# Nanobody variants against Dictyostelium glutamine synthetase 1

The nanobody covered a helical surface and an adjoining strand edge on type-1 glutamine synthetase 1 (glnA1) from Dictyostelium discoideum. This patch mixed hydrophobic and acidic side chains.

Target sequence: PRNSLQRAIDRLKNKFGISLKGSFEEEFYLIKKGDNNNSSVASLLNSIEKLDHGTFANYHSLDCYGDILEKITNALEEQGLPIEQLLSESGSGQFEITIDYTDIMEACDRHIIVRQTINSIASYNGYIATFIPKPFDGLVGSGCHAHLSLWDTNDSNLTPDANGECGLSLVNQFFIGGLLKHSKSLTALFNTTPNSYKRLKPFYWSGCNVSWGLDNKESFIRIPSSPFSATDGCSNFEIKTIDHTSNPYLAMAGIIHAGFDGIENSIAPPPPTSLFDQSVLNNQLIPSNFEDAIQSLKENHYLCENIGNDISNAFIHVKLAENKILKELSDDDQILKLLELF

Starting nanobody (VHH): QLQLVESGGGLVQAGGSLRLSCTASGYTWTMGWFRQGPGKEREFVASISQSGGYTYYADSVKGRFTISRDNAKNTLYLQMNSLKSEDTAVYYCAASFIYYGGGRLLTSEGDYDFWGKGTRVTVSS

This is the structural model for those sequences.
Amino acid sequence: PRNSLQRAIDRLKNKFGISLKGSFEEEFYLIKKGDNNNSSVASLLNSIEKLDHGTFANYHSLDCYGDILEKITNALEEQGLPIEQLLSESGSGQFEITIDYTDIMEACDRHIIVRQTINSIASYNGYIATFIPKPFDGLVGSGCHAHLSLWDTNDSNLTPDANGECGLSLVNQFFIGGLLKHSKSLTALFNTTPNSYKRLKPFYWSGCNVSWGLDNKESFIRIPSSPFSATDGCSNFEIKTIDHTSNPYLAMAGIIHAGFDGIENSIAPPPPTSLFDQSVLNNQLIPSNFEDAIQSLKENHYLCENIGNDISNAFIHVKLAENKILKELSDDDQILKLLELF
Amino acid sequence: QLQLVESGGGLVQAGGSLRLSCTASGYTWTMGWFRQGPGKEREFVASISQSGGYTYYADSVKGRFTISRDNAKNTLYLQMNSLKSEDTAVYYCAASFIYYGGGRLLTSEGDYDFWGKGTRVTVSS
Repeated sequence: PRNSLQRAIDRLKNKFGISLKGSFEEEFYLIKKGDNNNSSVASLLNSIEKLDHGTFANYHSLDCYGDILEKITNALEEQGLPIEQLLSESGSGQFEITIDYTDIMEACDRHIIVRQTINSIASYNGYIATFIPKPFDGLVGSGCHAHLSLWDTNDSNLTPDANGECGLSLVNQFFIGGLLKHSKSLTALFNTTPNSYKRLKPFYWSGCNVSWGLDNKESFIRIPSSPFSATDGCSNFEIKTIDHTSNPYLAMAGIIHAGFDGIENSIAPPPPTSLFDQSVLNNQLIPSNFEDAIQSLKENHYLCENIGNDISNAFIHVKLAENKILKELSDDDQILKLLELF
Repeated sequence: QLQLVESGGGLVQAGGSLRLSCTASGYTWTMGWFRQGPGKEREFVASISQSGGYTYYADSVKGRFTISRDNAKNTLYLQMNSLKSEDTAVYYCAASFIYYGGGRLLTSEGDYDFWGKGTRVTVSS
């Protein structure tokens, strides 16, 4: 998979002189281990509610978790991972950490280290850290949003253009056009478990609409604005659907090849949408389950061939078998099984 | 809600020293000091990371003021030495509930989420 990403990086660079930089927004829950070993989903949720029963996305969560969060940030910084920010998210016990953006291969390597570090520090200190996309029905899901930008051989950011649609250059609009064209197939690479699709619902701000737009949290591609967007353009774009069940190397290889198709074939994206117009302007959704997503990938010979047919066939075979096993479990048993992996 | 309570202000002669304290009612990340002189806009003075490992100072106070914190007491300090008449101001404690990594400058009012009511420092000539 890492070699597949390197080939994708080389392909984009050799043909167009373009490289990809990015970072991940790592969303996760921290669950304090209880006396009863936290052996059921109900006991895990109860542990969260006992510790953090205040309002979401506020100071109360920080006051309850400050000591463990400090240990996590110290460990990451001691490993040379430059933290951009850490904040409380909407769910009780939910947090988001973002590392500074860098070359996409290094960003993927950093993603692996961030997850390992958070898991290790949490476990050592009496917590469970979980990156499961939707661990609790009553709480918000956890994503792994990717912020991406295109750069030329002079290390200049090609993404912004103040005169372009949503503040984006034409080349970046074509990249996005390719991403939207391939969005259903990419979903199989981004969201690889039945649980992933509990998070990916309309009006959950998970990005399941096949659309793009400035600050549109319901779109597959969100364009973040800044105070300088009107004068400088928008510096990056965000893919919102990715979760931690993905292999980051395969996900980014798929992204690059999809964007390459967009640039090579000058695929214009559809008109951008706003949050209020999402349901009226774009009725198209990404697949609502893994079987439909993986079927789209199987039929996408372009992505499969460029990622590598052997790699793609192995991925499809393994993930279908894993999904079959998971679907035979109760919802609770799926969570407990996934807790061992994510 | 987090409460920030400043203390230690007062009247002091030019060239003198004063130590401000700010007690937080709970956990904080980056904290800072701002000040507002008579007829002026509130301006940045100093900031300190949660660990204490990163500090930043406005040019007007660098070398004369020292920011520090004692997390066991939830207390932020500003040691003010070699005071000048232009240091006369109401001094405000501020805190952020977002962790920002090292090297990040939090010099704008918009970077901070919680504010104290302020303590007055008057420097006489």

The target's helical surface comprised Y59, L62, D63, G66, D67, L69, E70, T73 and E77, while loop residue I83 led into the strand, E84 to L87. Numbering is sequential along each chain and follows no antibody scheme.

Every structure and effect described here came from computational modelling of the interface, not from measurement. Each mutant was made from, and compared with, the parent sequence, meaning the best design up to that point.

## G101V

Binder G101, in CDR3, formed backbone-to-backbone hydrogen bonds with target I83 and E84. Swapping it for valine decreased predicted affinity sharply. The mutant could not be placed reliably on the target. A branched side chain probably hindered the close approach or backbone shape that glycine allowed.

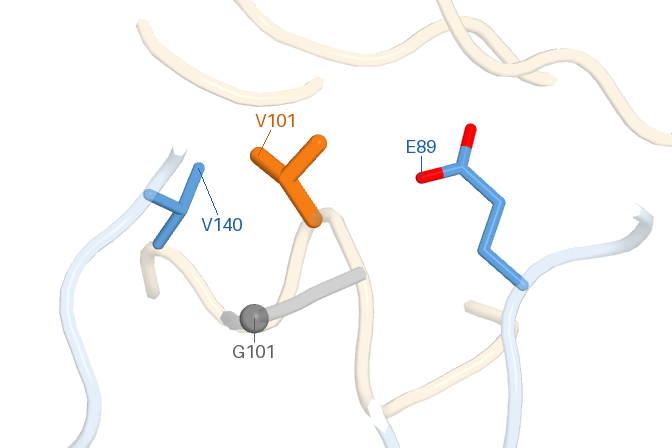
G101V near target E89 and V140, with the old binder laid onto the new pose, the old side chain in gray, the new one in orange and target residues in blue. In every panel, a dashed line is a polar contact in that particular model; some don't hold up in repeat predictions, and the text doesn't count them.

## Y27W

Tryptophan replaced binder Y27 in CDR1. The tyrosine had rested on target L62 and G66, hydrogen-bonded to E70 and the G66 backbone, and used its own backbone to bond with Y59 and D63.

Predicted affinity increased, and this mutant became the parent sequence. W27 lay across target L62, G66, D67 and E70, retaining the backbone bond to D63. Glycine leaves a helix surface open, and covering the area around G66 with a broader ring apparently outweighed the lost hydrogen bonds.

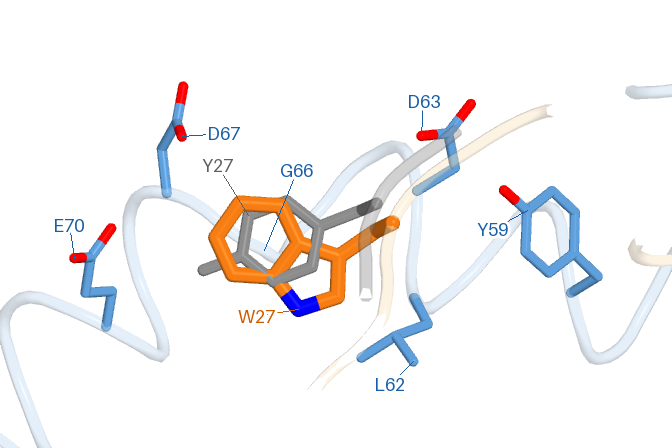
Y27W with target Y59, L62, D63, G66, D67 and E70.

## G101N

Asparagine was tried in place of binder G101, the backbone partner of target I83 and E84. The result was a large decrease in predicted affinity, with no dependable model of the complex. Since a polar side chain fared as poorly as valine, the position probably relied on glycine's small size or flexibility.

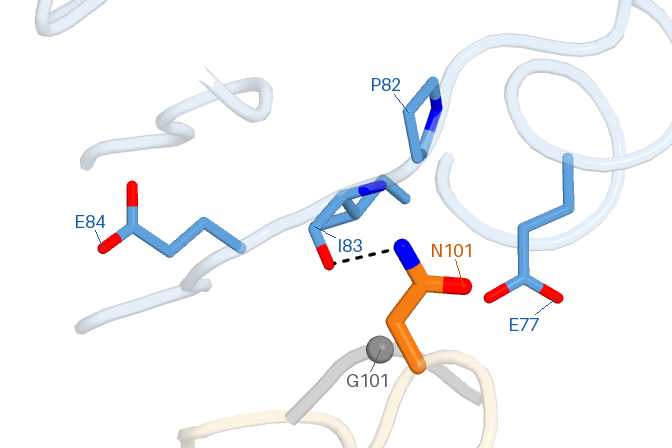
G101N beside target E77, P82, I83 and E84.

## F97W

In the parent sequence, binder F97 of CDR3 sat against target Y59 and L62. With tryptophan there, predicted affinity was essentially unchanged, and the swap was not kept.

W97 additionally reached target F56 and N58, and new contacts appeared elsewhere, including a hydrogen bond from binder R104 to the target E84 backbone. However, binder W29, I98 and G101 lost their respective contacts with target L62, L87 and E84. The gains and losses may have cancelled.

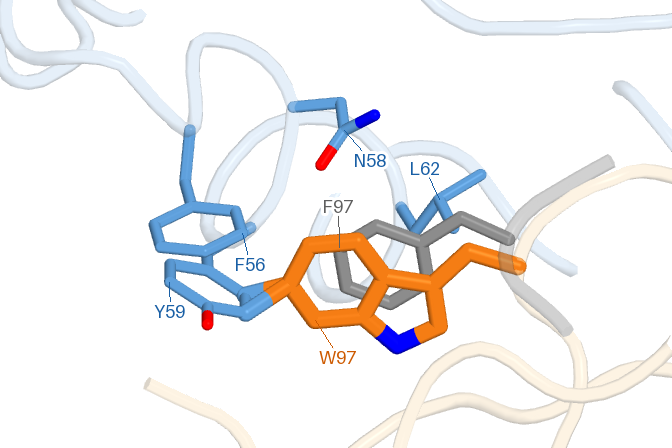
F97W with target F56, N58, Y59 and L62.

## Y100W

Binder Y100, which leaned on Q85 in the target strand, was swapped for tryptophan. Predicted affinity decreased steeply. The binding arrangement became uncertain, so no contacts could explain the result, although the larger ring may have crowded the neighbouring backbone pairing.

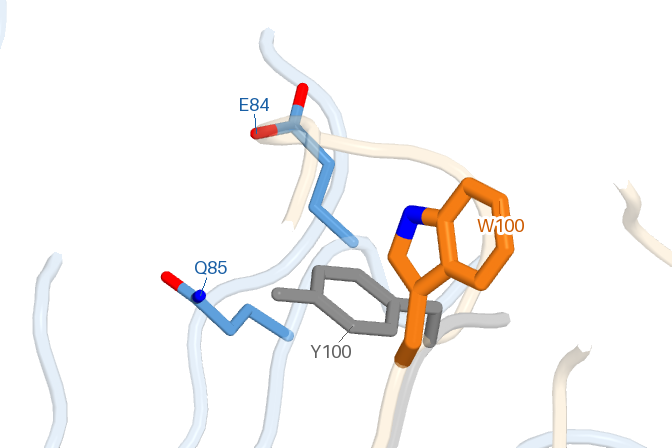
Y100W next to target E84 and Q85.

## W29L

This swap put leucine at binder W29, a CDR1 residue packed against target L62 and L69. A large decrease in predicted affinity followed, and the nanobody had no well-defined placement. Leucine preserved the hydrophobic character but was probably too small to span the patch beneath the indole ring.

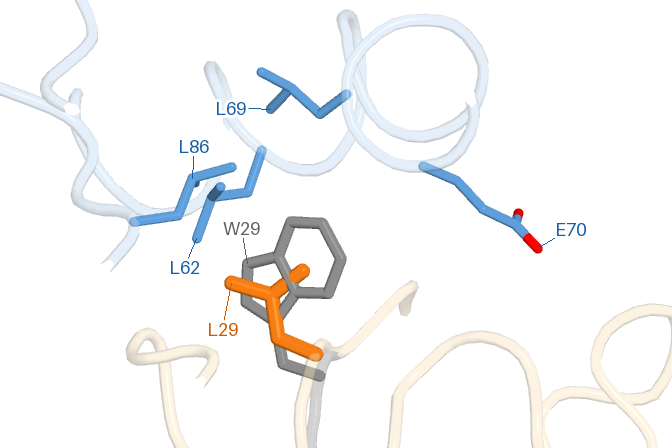
W29L among target L62, L69, E70 and L86.

## F97I

Isoleucine replaced binder F97, whose ring contacted target Y59 and L62. Predicted affinity increased greatly, and the swap joined Y27W in the parent sequence.

I97 touched the same target residues, while binder Y99 gained packing against target E77. These modest differences did not explain so large an effect. Possibly the compact side chain let the loop settle more comfortably than phenylalanine or tryptophan did.

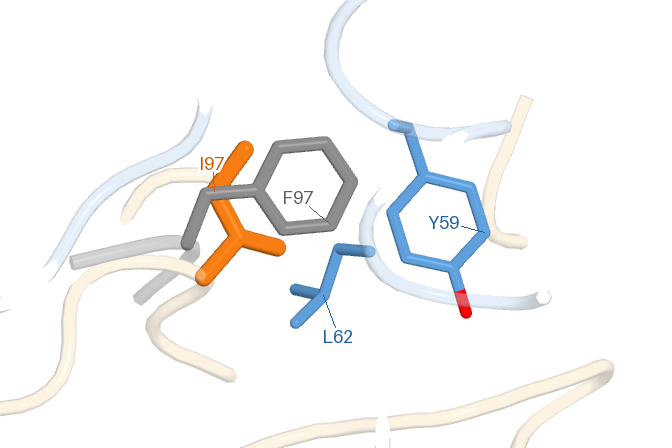
F97I against target Y59 and L62.

## Q50H

Binder Q50, in CDR2, only grazed target E70. Changing it to histidine left predicted affinity about level, so glutamine stayed. H50 formed a hydrogen bond to E70, while binder I98 lost contact with target Q85. A bond from a largely uncharged side chain may have offered too little to shift the balance.

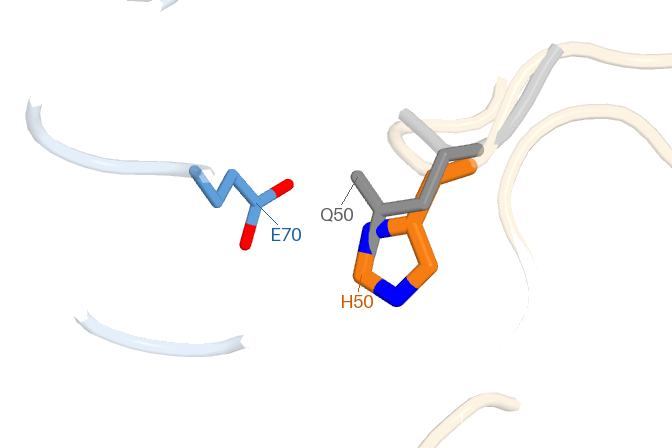
Q50H beside target E70.

## W27S

Serine took the place of binder W27, which covered target L62, G66, D67 and E70 and, in this parent sequence, made backbone hydrogen bonds to Y59 and D63. Predicted affinity decreased drastically, and no trustworthy arrangement of the complex emerged. Serine presumably left bare most of the helical surface that the ring had covered.

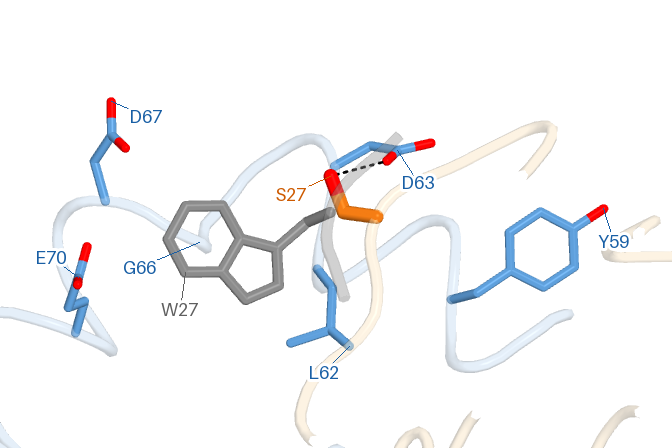
W27S with target Y59, L62, D63, G66, D67 and E70.

## W29M

Binder W29, by then in contact with target L62, L69 and E70, was swapped for methionine. This mutant showed a large decrease in predicted affinity and could not be positioned with confidence. Together with the leucine result, this suggested that the site called for a broad, rigid ring as well as hydrophobicity.

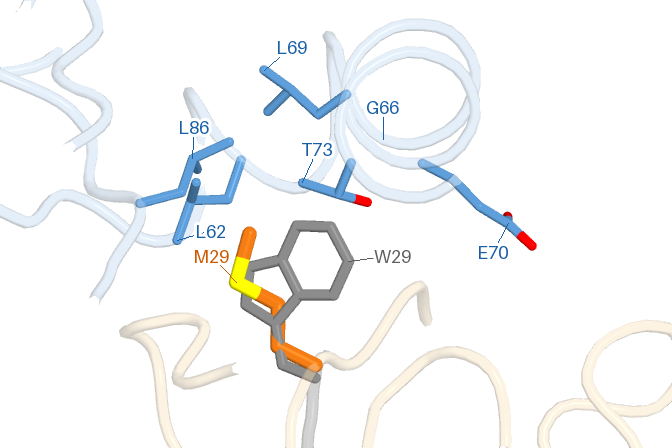
W29M among target L62, G66, L69, E70, T73 and L86.

## Q50R

Arginine was substituted for binder Q50, which had only marginal contact with target E70. Predicted affinity increased, and the swap was carried forward alongside Y27W/F97I.

R50 packed against E70 and formed a salt bridge with it. Binder I98 lost its contact with target Q85, just as it had with histidine, so the advantage probably came from arginine's longer reach and stable positive charge.

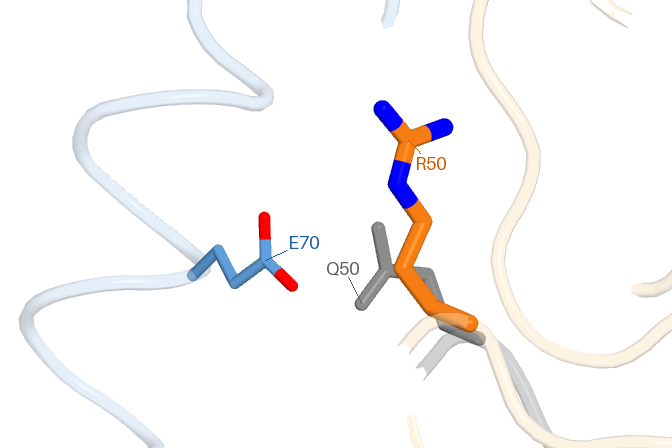
Q50R beside target E70.

## Y99V

Valine replaced binder Y99 in CDR3. The tyrosine had nestled against target T73, I83 and L86, hydrogen-bonded to E77, and paired its backbone with that of L86.

Predicted affinity decreased severely, leaving no reliable picture of the interface. Short and lacking a hydroxyl, valine presumably could not bridge the target's strand and helix as tyrosine had.

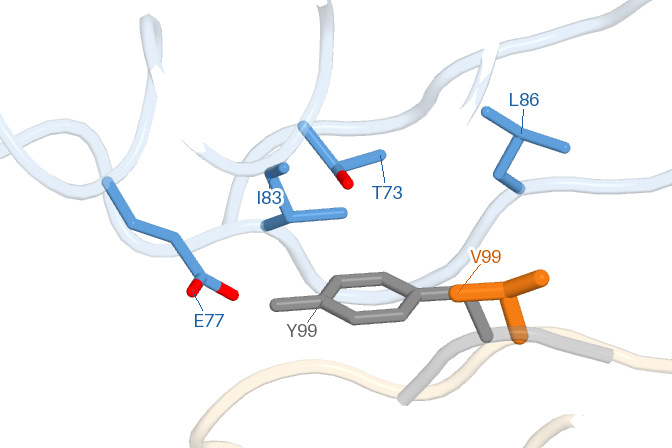
Y99V with target T73, E77, I83 and L86.

## I98V

Binder I98, resting on target L87, was shortened to valine. There was no appreciable change in predicted affinity, and the parent sequence kept isoleucine.

V98 still touched L87, suggesting that the extra carbon mattered little. Binder Q1 and R104 gained hydrogen bonds to the target backbone at T55 and E84, respectively, and binder F114 met target Y59, all without evident net benefit.

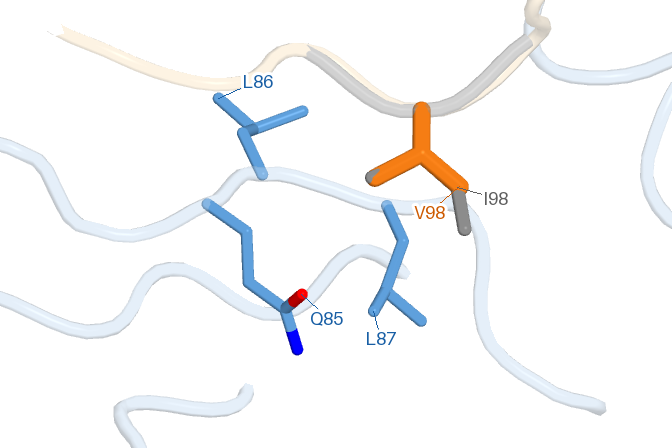
I98V along target Q85, L86 and L87.

## W27V

Valine was placed at binder W27, whose ring spanned target L62, G66, D67 and E70 while its backbone bonded to Y59 and D63. Predicted affinity decreased by a wide margin.

V27 retained only the packing against L62 and the bond to Y59. New contacts from binder G26 and F114 to target Y59, and from binder I97 to target N58, did not compensate. As with serine, the likely cause was lost coverage of the helix.

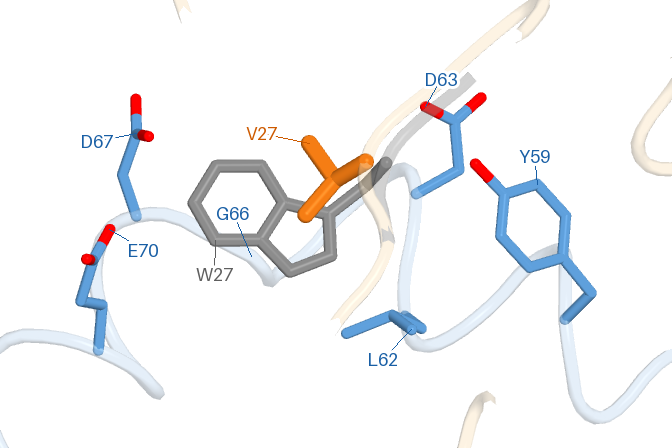
W27V with target Y59, L62, D63, G66, D67 and E70.

## Y27W/Q50R/F97I

The best design overall carried Y27W/Q50R/F97I. Its predicted affinity was greatly increased over that of the starting nanobody, and its interface was modelled with confidence.

Final sequence: QLQLVESGGGLVQAGGSLRLSCTASGWTWTMGWFRQGPGKEREFVASISRSGGYTYYADSVKGRFTISRDNAKNTLYLQMNSLKSEDTAVYYCAASIIYYGGGRLLTSEGDYDFWGKGTRVTVSS

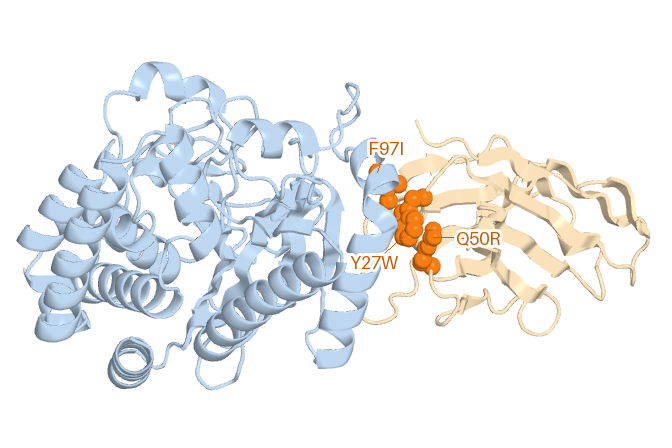
The whole final complex, with the target in pale blue, the binder in pale orange and the Y27W/Q50R/F97I side chains as orange spheres.

## What the predictions favored on this target

On the helical surface, the predictions favored broad aromatic rings in CDR1: tryptophan at binder position 27 over target G66 and its neighbours, and tryptophan at 29 against target L62 and L69. Binder position 97 did best with compact isoleucine against target Y59 and L62, and position 50 with arginine to pair with the charge of target E70.

Along the strand, the favored design kept backbone hydrogen bonds from binder Y99 and G101, with the Y99 side chain reaching target E77 and binder Y100 lying on target Q85. Binder position 98 accepted either isoleucine or valine against target L87.

The swaps to avoid, judging by these predictions, were smaller, nonaromatic residues at binder positions 27, 29 and 99, tryptophan at 100, and added side chains at 101. Extra contacts alone were a poor guide, since several mutants gained them without any increase in predicted affinity.